The target is a RelE/StbE family toxin from Desulfuromonadia, an mRNA interferase of a type II toxin-antitoxin system.

Target sequence: MAWKVEISNIAERQIRKLDRPIQKRILDWLDDRIDGCKDPRHFGEPLKGDRAGLWRYRIGPYRILCELQDGRLVVLALNVGHRREIYSRKIKK

The starting binder is a nanobody: EVQLVESGGGLVQAGGSLGLSCSASGLTVSSYSMGWYRQAPGKQREFVARITKKGVTDYADTVKGRFTISRDNAKNTVYLQMNSLKPEDTAVYYCSSHKISSPDYWGQGTLVTVSS

The predicted pose of the binder on its target:
């Protein structure tokens, strides 16, 4: 029933590049809203287009892109960053 | 400095009941997802029960309806009430904690033996 948040290596590096108060704000938000919740979709929005199947959380100007793994009850954070940067960087492989 | 100390283990007859406690220091149980796991000799550690910081509970299928996890935030303590005990519930029971920004913590365990 309860979902668990996991953070990918890429998302972890992205969080570590942020100022420490922002890191705490993002991690606290995930702890408070998503980790241990019954329905991780309640607080987020599904993405469309090229990112169909992924979900997004919004924390002020920051975004968390996630995969929801129903079989494991895991919310996997894939990318974290400012809304202007997080979409631009996925294009530059 | 985080310490989780289980207590309440012992010998009990099949069909009986036993209450376990997990006393925490160095963390506030209401800020963590707290859980119970168990390990029988020669077997892998398995999930038993979890209570999230929002109070959502979750149980392994093998214990659902017989075991109840709860917490007392004022005493900084998590409990596992075990009813209708069976010999297959015999194991060392471990208290655990989880929070995204912290490592997981584990207690030393308390032995529960259920005799026929």
């Amino acid at each position: 029933m309860a979902w668990k948040v996991e953070i990918s290596n890429i998302a972890e590096r992205q969080i570590r590049k942020l100022d420490r108060p922002i890191q705490k704000r993002i991690l606290d938000w995930l702890d408070d809203r998503i980790d241990g919740c019954k329905d991780p979709r309640h607080f987020g929005e599904p993405l469309k287009g090229d990112r169909a199947g992924l979900w997004r959380y919004r924390i002020g100007p920051y975004r968390i892109l996630c995969e929801l793994q129903d079989g494991r009850l895991v919310v996997l954070a894939l990318n974290v960053g400012h809304r202007r940067e997080i979409y631009s960087r996925k294009i530059k492989k | 400095e985080v310490q989780l100390v289980e207590s309440g283990g012992g010998l009990v007859q099949a069909g009986g009941s036993l209450g376990l406690s997990c006393s925490a220091s160095g963390l506030t149980v209401s800020s963590y997802s707290m859980g119970w796991y168990r390990q029988a000799p020669g077997k892998q550690r398995e999930f038993v029960a979890r209570i999230t910081k929002k109070g959502v509970t979750d149980y392994a299928d093998t214990v659902k309806g017989r075991f109840t996890i709860s917490r007392d935030n004022a005493k900084n303590t998590v409990y596992l009430q075990m009813n209708s005990l069976k010999p297959e519930d015999t194991a060392v029971y471990y208290c655990s904690s989880h929070k995204i920004s912290s490592p997981d913590y584990w207690g030393q365990g308390t032995l529960v033996t259920v005799s026929s």

The site centers on an acidic helix of the toxin that carries Asp28, Asp31 and Asp32, followed by a loop from Asp35 to Lys38. Beside these lie the toxin's N-terminus and the strand bearing Val5. Numbering is sequential along each chain, with no antibody scheme applied.

All structures and outcomes here are computed, and none has been checked by experiment. Each candidate adds two substitutions to the reference, the best design so far, so neither can be judged alone.

## Candidate 1: positions 33 and 54

Ser33 to Thr in CDR1 accompanies Lys54 to Gln in CDR2. Ser33 has no stable contact, while Lys54 rests against target Asp32 and hydrogen-bonds to its backbone.

Predicted affinity rises sharply, and this becomes the reference. Thr33 makes no lasting contact either, but Gln54 bonds to the backbone of target Asp32 and Asp35 and lies against Gly36. An amide can both donate and accept hydrogen bonds, which may suit this exposed backbone. Elsewhere, binder Ser101 gains bonds to target Asp31 and binder Val56 reaches target Ala2, while contacts with target Lys4 and Ile7 lapse.

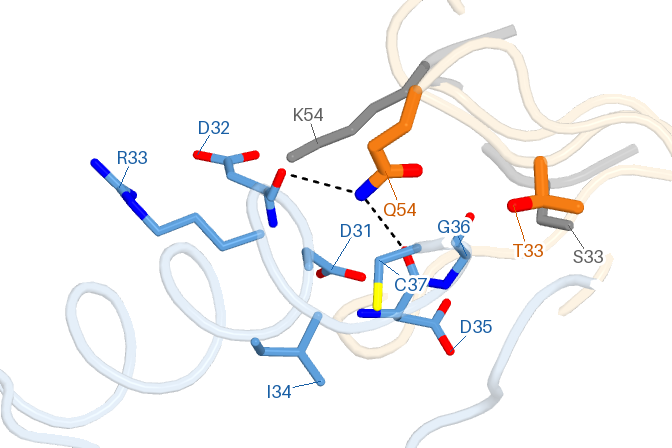
Lys54 to Gln and Ser33 to Thr, with target Asp31 through Cys37; old side chains are gray, new ones orange and target residues blue. In every panel, a dashed line is a polar contact in that particular model; the description keeps to bonds found in a majority of the models.

## Candidate 2: positions 54 and 100

Gln54 to Tyr replaces the backbone-binding amide. Ile100 to Val shortens a CDR3 residue that nestles against target Val5, Leu30, Asp31 and Asp35 and bonds to Asp31 through its backbone.

The pair is predicted to weaken binding greatly, and the reference stays. No reliable binding pose emerges. Tyrosine probably cannot reproduce the amide's bonds, and valine offers less nonpolar surface.

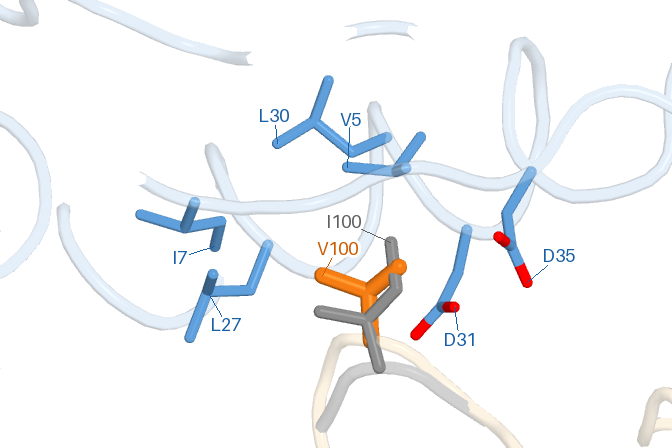
Ile100 to Val, with target Val5, Leu30, Asp31 and Asp35.

## Candidate 3: positions 56 and 100

Ile100 to Val returns, now with Val56 to Thr. Binder Val56 sits against target Ala2 and Lys38.

The result is a large predicted loss. Thr56 only grazes target Gly36 and Lys38, and Val100 no longer reaches target Leu30. Binder Thr52 and Gln54 also lose bonds to the target loop. Both substitutions remove nonpolar surface, which plausibly loosens the fit.

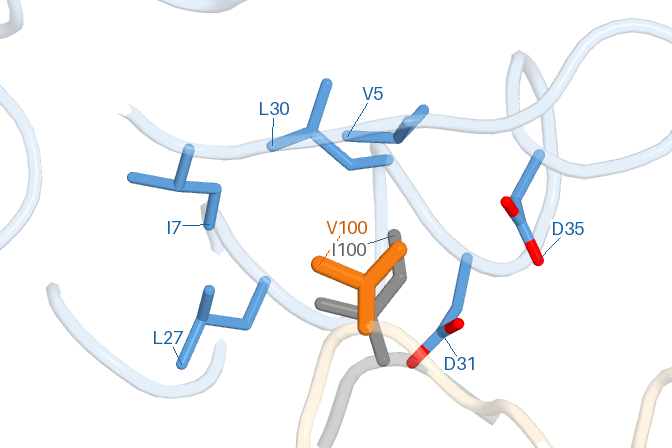
Ile100 to Val, near target Val5, Ile7, Leu27 and Leu30.

## Candidate 4: positions 54 and 100

Gln54 to Tyr is paired with Ile100 to His, changing the residues that meet the target's loop backbone and its Val5 and Leu30.

This candidate comes out far behind in the prediction, with no dependable pose. A polar histidine ring may be a poor partner for aliphatic side chains, though the tyrosine could also be responsible.

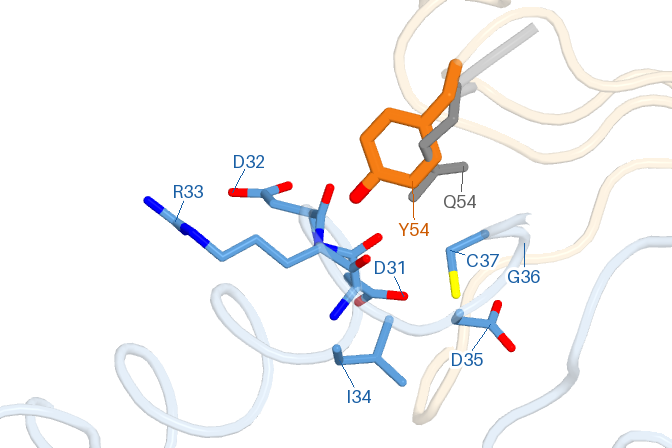
Gln54 to Tyr, overlaid on the reference pose, with target Asp31 through Cys37.

## Candidate 5: positions 53 and 100

Lys53 to Ala removes a side chain that forms a salt bridge with target Asp32 and contacts Asp31. Ile100 to Leu moves the branch point of the side chain facing target Val5 and Leu30.

The combination is predicted to strengthen binding and becomes the reference. Ala53 has no persistent contact, Leu100 keeps all of isoleucine's partners, and Gln54 adds a bond to the backbone of target Asp31. The smaller alanine may let Gln54 settle closer, or leucine may fit better. In this pairing, the salt bridge appears dispensable.

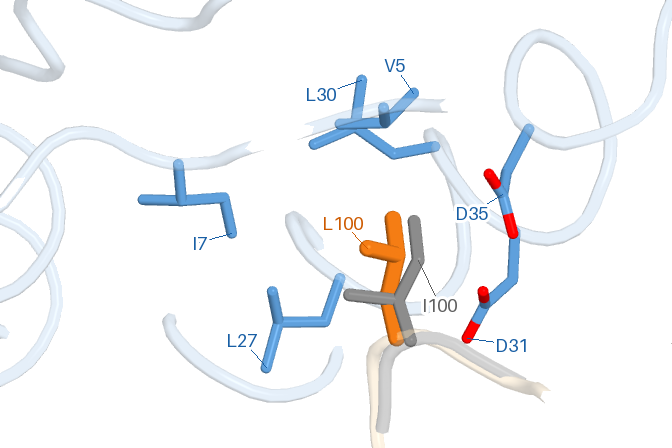
Ile100 to Leu, with target Val5, Leu30, Asp31 and Asp35.

## Candidate 6: positions 54 and 101

Gln54 to Arg comes with Ser101 to Trp. Gln54 now bonds to the backbone of target Asp31, Asp32 and Asp35, and Ser101 bonds to Asp31 through both side chain and backbone.

Predicted affinity falls steeply, so neither is kept. The complex cannot be modelled with confidence. Both replacements are bulkier and may disrupt closely spaced hydrogen bonds.

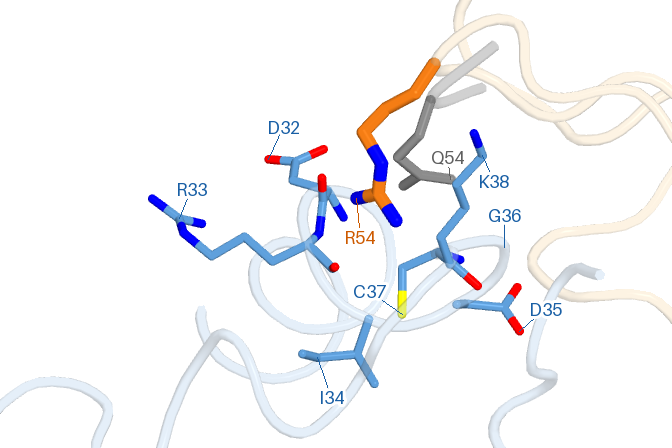
Gln54 to Arg, overlaid on the reference pose, with target Asp32 through Lys38.

## Candidate 7: positions 57 and 99

The substitutions are Thr57 to Ile in CDR2 and Lys99 to Arg in CDR3. Thr57 has no regular partner, and Lys99 leans against target Asp31.

A predicted gain makes this the new reference. Ile57 still has no stable contact, whereas Arg99 forms salt bridges with target Asp28, Asp31 and Asp32. Its broad guanidinium group can engage several carboxylates, a likely explanation, although an indirect effect of Ile57 cannot be excluded.

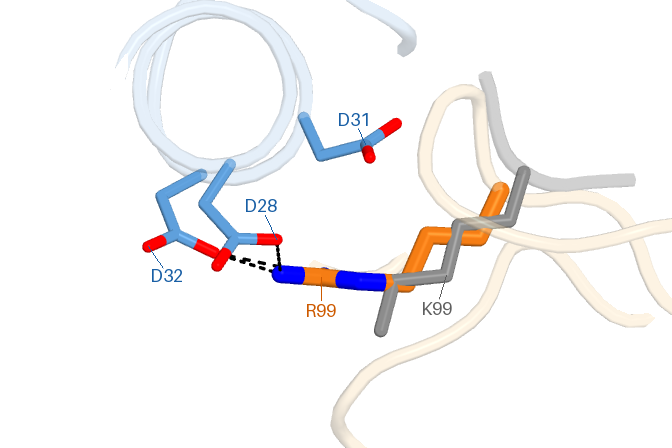
Lys99 to Arg, with target Asp28, Asp31 and Asp32.

## Candidate 8: positions 54 and 98

Gln54 to Arg is combined with His98 to Leu. Both original residues hydrogen-bond to target Asp35, with Gln54 using the target's backbone.

The changes are predicted to be very harmful, and no credible pose is found. Leucine's side chain cannot hydrogen-bond, so the binder may lose its hold on target Asp35 from both CDRs.

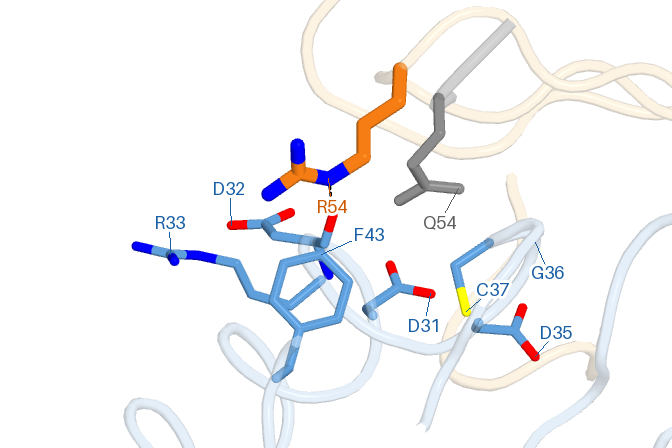
Gln54 to Arg, with target Asp31, Asp32, Asp35 and Gly36.

## Candidate 9: positions 58 and 98

Asp58 to Gly removes a binder side chain that touches target Met1 and bonds to the backbone of Ala2. His98 to Trp enlarges the partner of target Asp35.

The prediction puts this candidate far behind the reference. Gly58 makes no lasting contact, and Trp98 merely brushes target Lys4 and Asp35. Binder Val56 also loses target Cys37, and Leu100 loses Asp35. The loss of polar anchors in both loops probably explains the result.

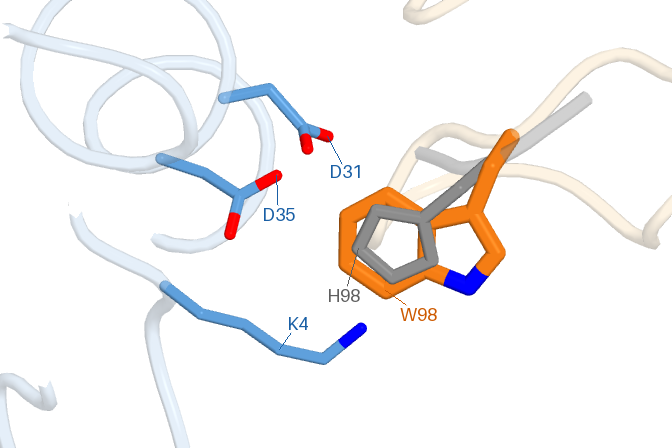
His98 to Trp, with target Lys4, Asp31 and Asp35.

## Candidate 10: positions 54 and 100

Gln54 to Arg joins Leu100 to Val, altering the residues that engage the target's backbone and its Val5 and Leu30.

Binding is predicted to be much weaker. Arg54 rests on target Asp32 without any of glutamine's backbone bonds. Val100 touches target Ile7 but misses Leu30, as in candidate 3. Positive charge at position 54 seems no substitute for well-placed hydrogen bonds, even beside an acidic helix.

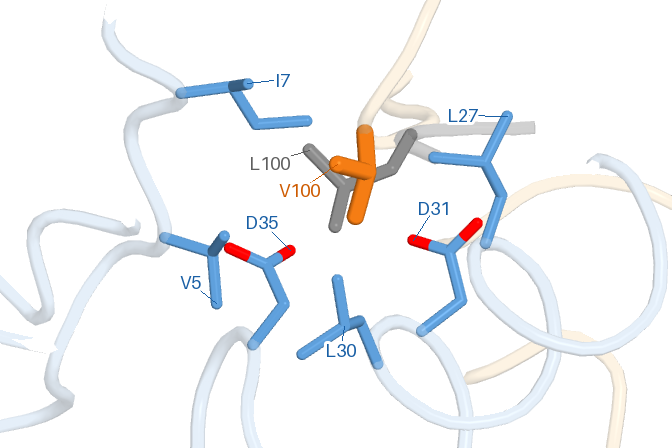
Leu100 to Val, with target Val5, Ile7, Leu30 and Asp31.

## Candidate 11: positions 56 and 99

Val56 to His changes the residue lying against target Ala2, Cys37 and Lys38. Arg99 to Ser replaces the partner of the helix aspartates.

A large predicted loss follows, and the pose is uncertain. Serine is too short and lacks the charge to replace the salt bridges, while histidine may crowd the space valine fills.

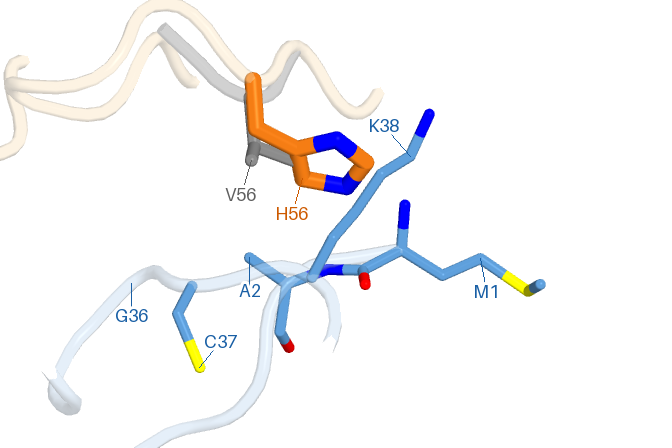
Val56 to His, overlaid on the reference pose, with target Ala2, Cys37 and Lys38.

## Candidate 12: positions 100 and 101

Leu100 to Val is paired with Ser101 to Gly. Leu100 contacts target Val5 and Leu30, and in the current reference Ser101 touches target Leu27 and bonds to Asp28 and Asp31.

Predicted affinity drops far below the reference, with no trustworthy pose. Losing both leucine's reach and serine's hydroxyl, while adding glycine's flexibility, may leave CDR3 poorly anchored.

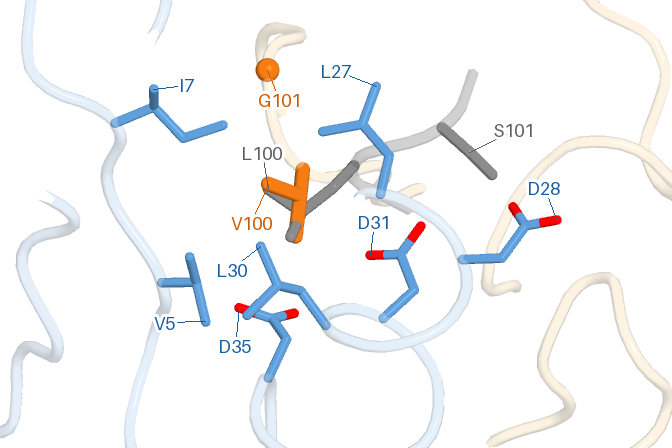
Leu100 to Val and Ser101 to Gly, with target Val5, Leu27, Asp28, Leu30 and Asp31.

## Candidate 13: positions 52 and 99

Thr52 to Gln lengthens a residue that sits against target Gly36 and bonds to its backbone. Arg99 to His changes the residue bridging the helix aspartates.

This pair is predicted to weaken binding severely and yields no convincing pose. Histidine is shorter than arginine and mostly neutral, and glutamine may overshoot the nearby backbone.

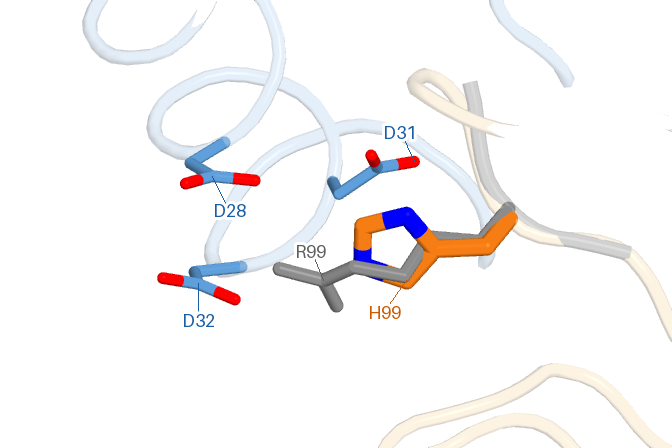
Arg99 to His, overlaid on the reference pose, with target Asp28, Asp31 and Asp32.

## Candidate 14: positions 54 and 56

Gln54 to Arg comes with Val56 to Ile. Gln54 bonds along the target backbone, and Val56 contacts target Ala2, Cys37 and Lys38.

The candidate comes out far behind in the prediction. Ile56 retains valine's partners, but Arg54 keeps only the backbone bond to target Asp32 and now leans on Arg33. Binder Thr52 loses its bond to target Gly36, and binder Asp58 lets go of the target's N-terminus. The extra bulk may displace CDR2.

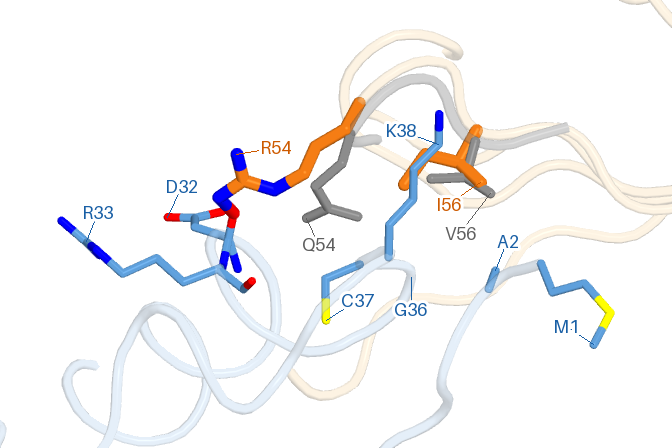
Gln54 to Arg and Val56 to Ile, with target Ala2, Asp32, Arg33, Cys37 and Lys38.

## Candidate 15: positions 99 and 100

Arg99 to Phe and Leu100 to Ser replace the residues facing the target's aspartates and its Val5 and Leu30, respectively.

Predicted affinity falls heavily, and no pose is well supported. The chemistry appears reversed, with a nonpolar ring offered to carboxylates and a small hydroxyl to a hydrophobic patch.

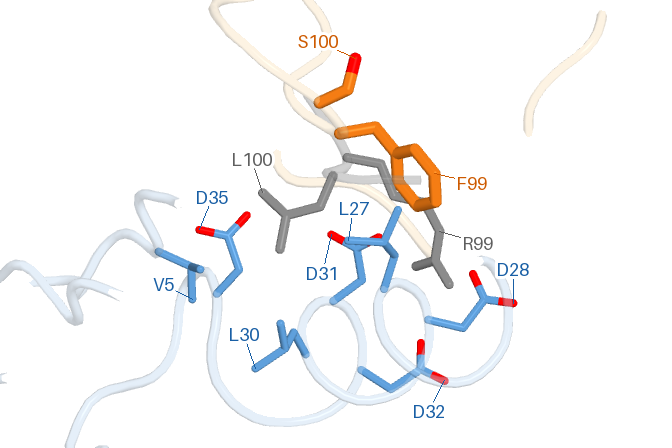
Arg99 to Phe and Leu100 to Ser, overlaid on the reference pose, with target Val5, Asp28, Leu30, Asp31 and Asp32.

## Candidate 16: positions 98 and 101

His98 to Phe changes the residue bonded to target Asp35, and Ser101 to Arg changes the one bonded to target Asp28 and Asp31.

Together they are predicted to be strongly harmful, leaving the binder's placement unresolved. Phenylalanine lacks histidine's hydrogen-bonding nitrogens, and arginine may be too large for serine's spot despite its complementary charge.

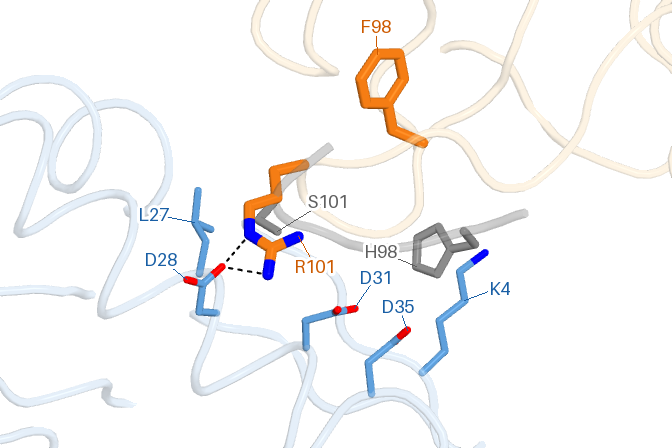
Ser101 to Arg and His98 to Phe, with target Lys4, Leu27, Asp28, Asp31 and Asp35.

## What the predictions favor

The best design overall is candidate 7, which carries Ser33 to Thr, Lys53 to Ala, Lys54 to Gln, Thr57 to Ile, Lys99 to Arg and Ile100 to Leu. Its interface is modelled confidently, and it is predicted to bind far more strongly than the starting nanobody.

Final sequence: EVQLVESGGGLVQAGGSLGLSCSASGLTVSSYTMGWYRQAPGKQREFVARITAQGVIDYADTVKGRFTISRDNAKNTVYLQMNSLKPEDTAVYYCSSHRLSSPDYWGQGTLVTVSS

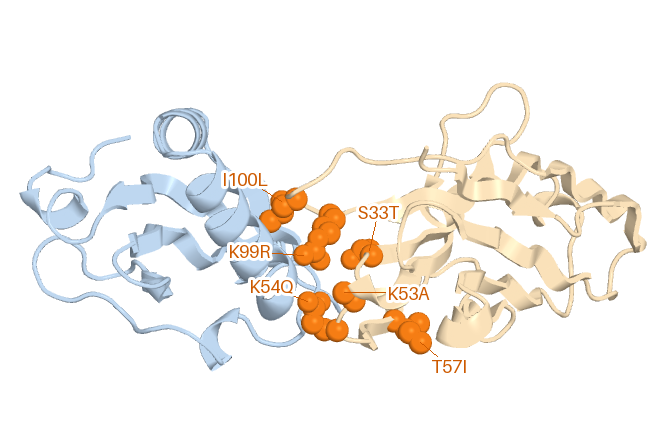
The whole final complex, with the target pale blue, the binder pale orange and side chains that differ from the start as orange spheres.

In CDR3, the predictions favor arginine at 99 across target Asp28, Asp31 and Asp32, and an aliphatic residue at 100 large enough to reach both Val5 and Leu30, such as leucine. Flanking these, His98 bonds to target Asp35, and the small Ser101 to Asp28 and Asp31.

In CDR2, they favor Thr52 and Gln54 as partners for the target backbone, a compact nonpolar residue at 56, and Asp58 at the target's N-terminus.

Since substitutions came in pairs, the cautions are provisional. Avoid tyrosine or arginine at 54, valine or polar residues at 100, loss of charge at 99, and replacing the hydrogen-bonding side chains at 52, 58, 98 and 101. On this acidic site, positive charge appears to help where it can reach the carboxylates without displacing other bonds.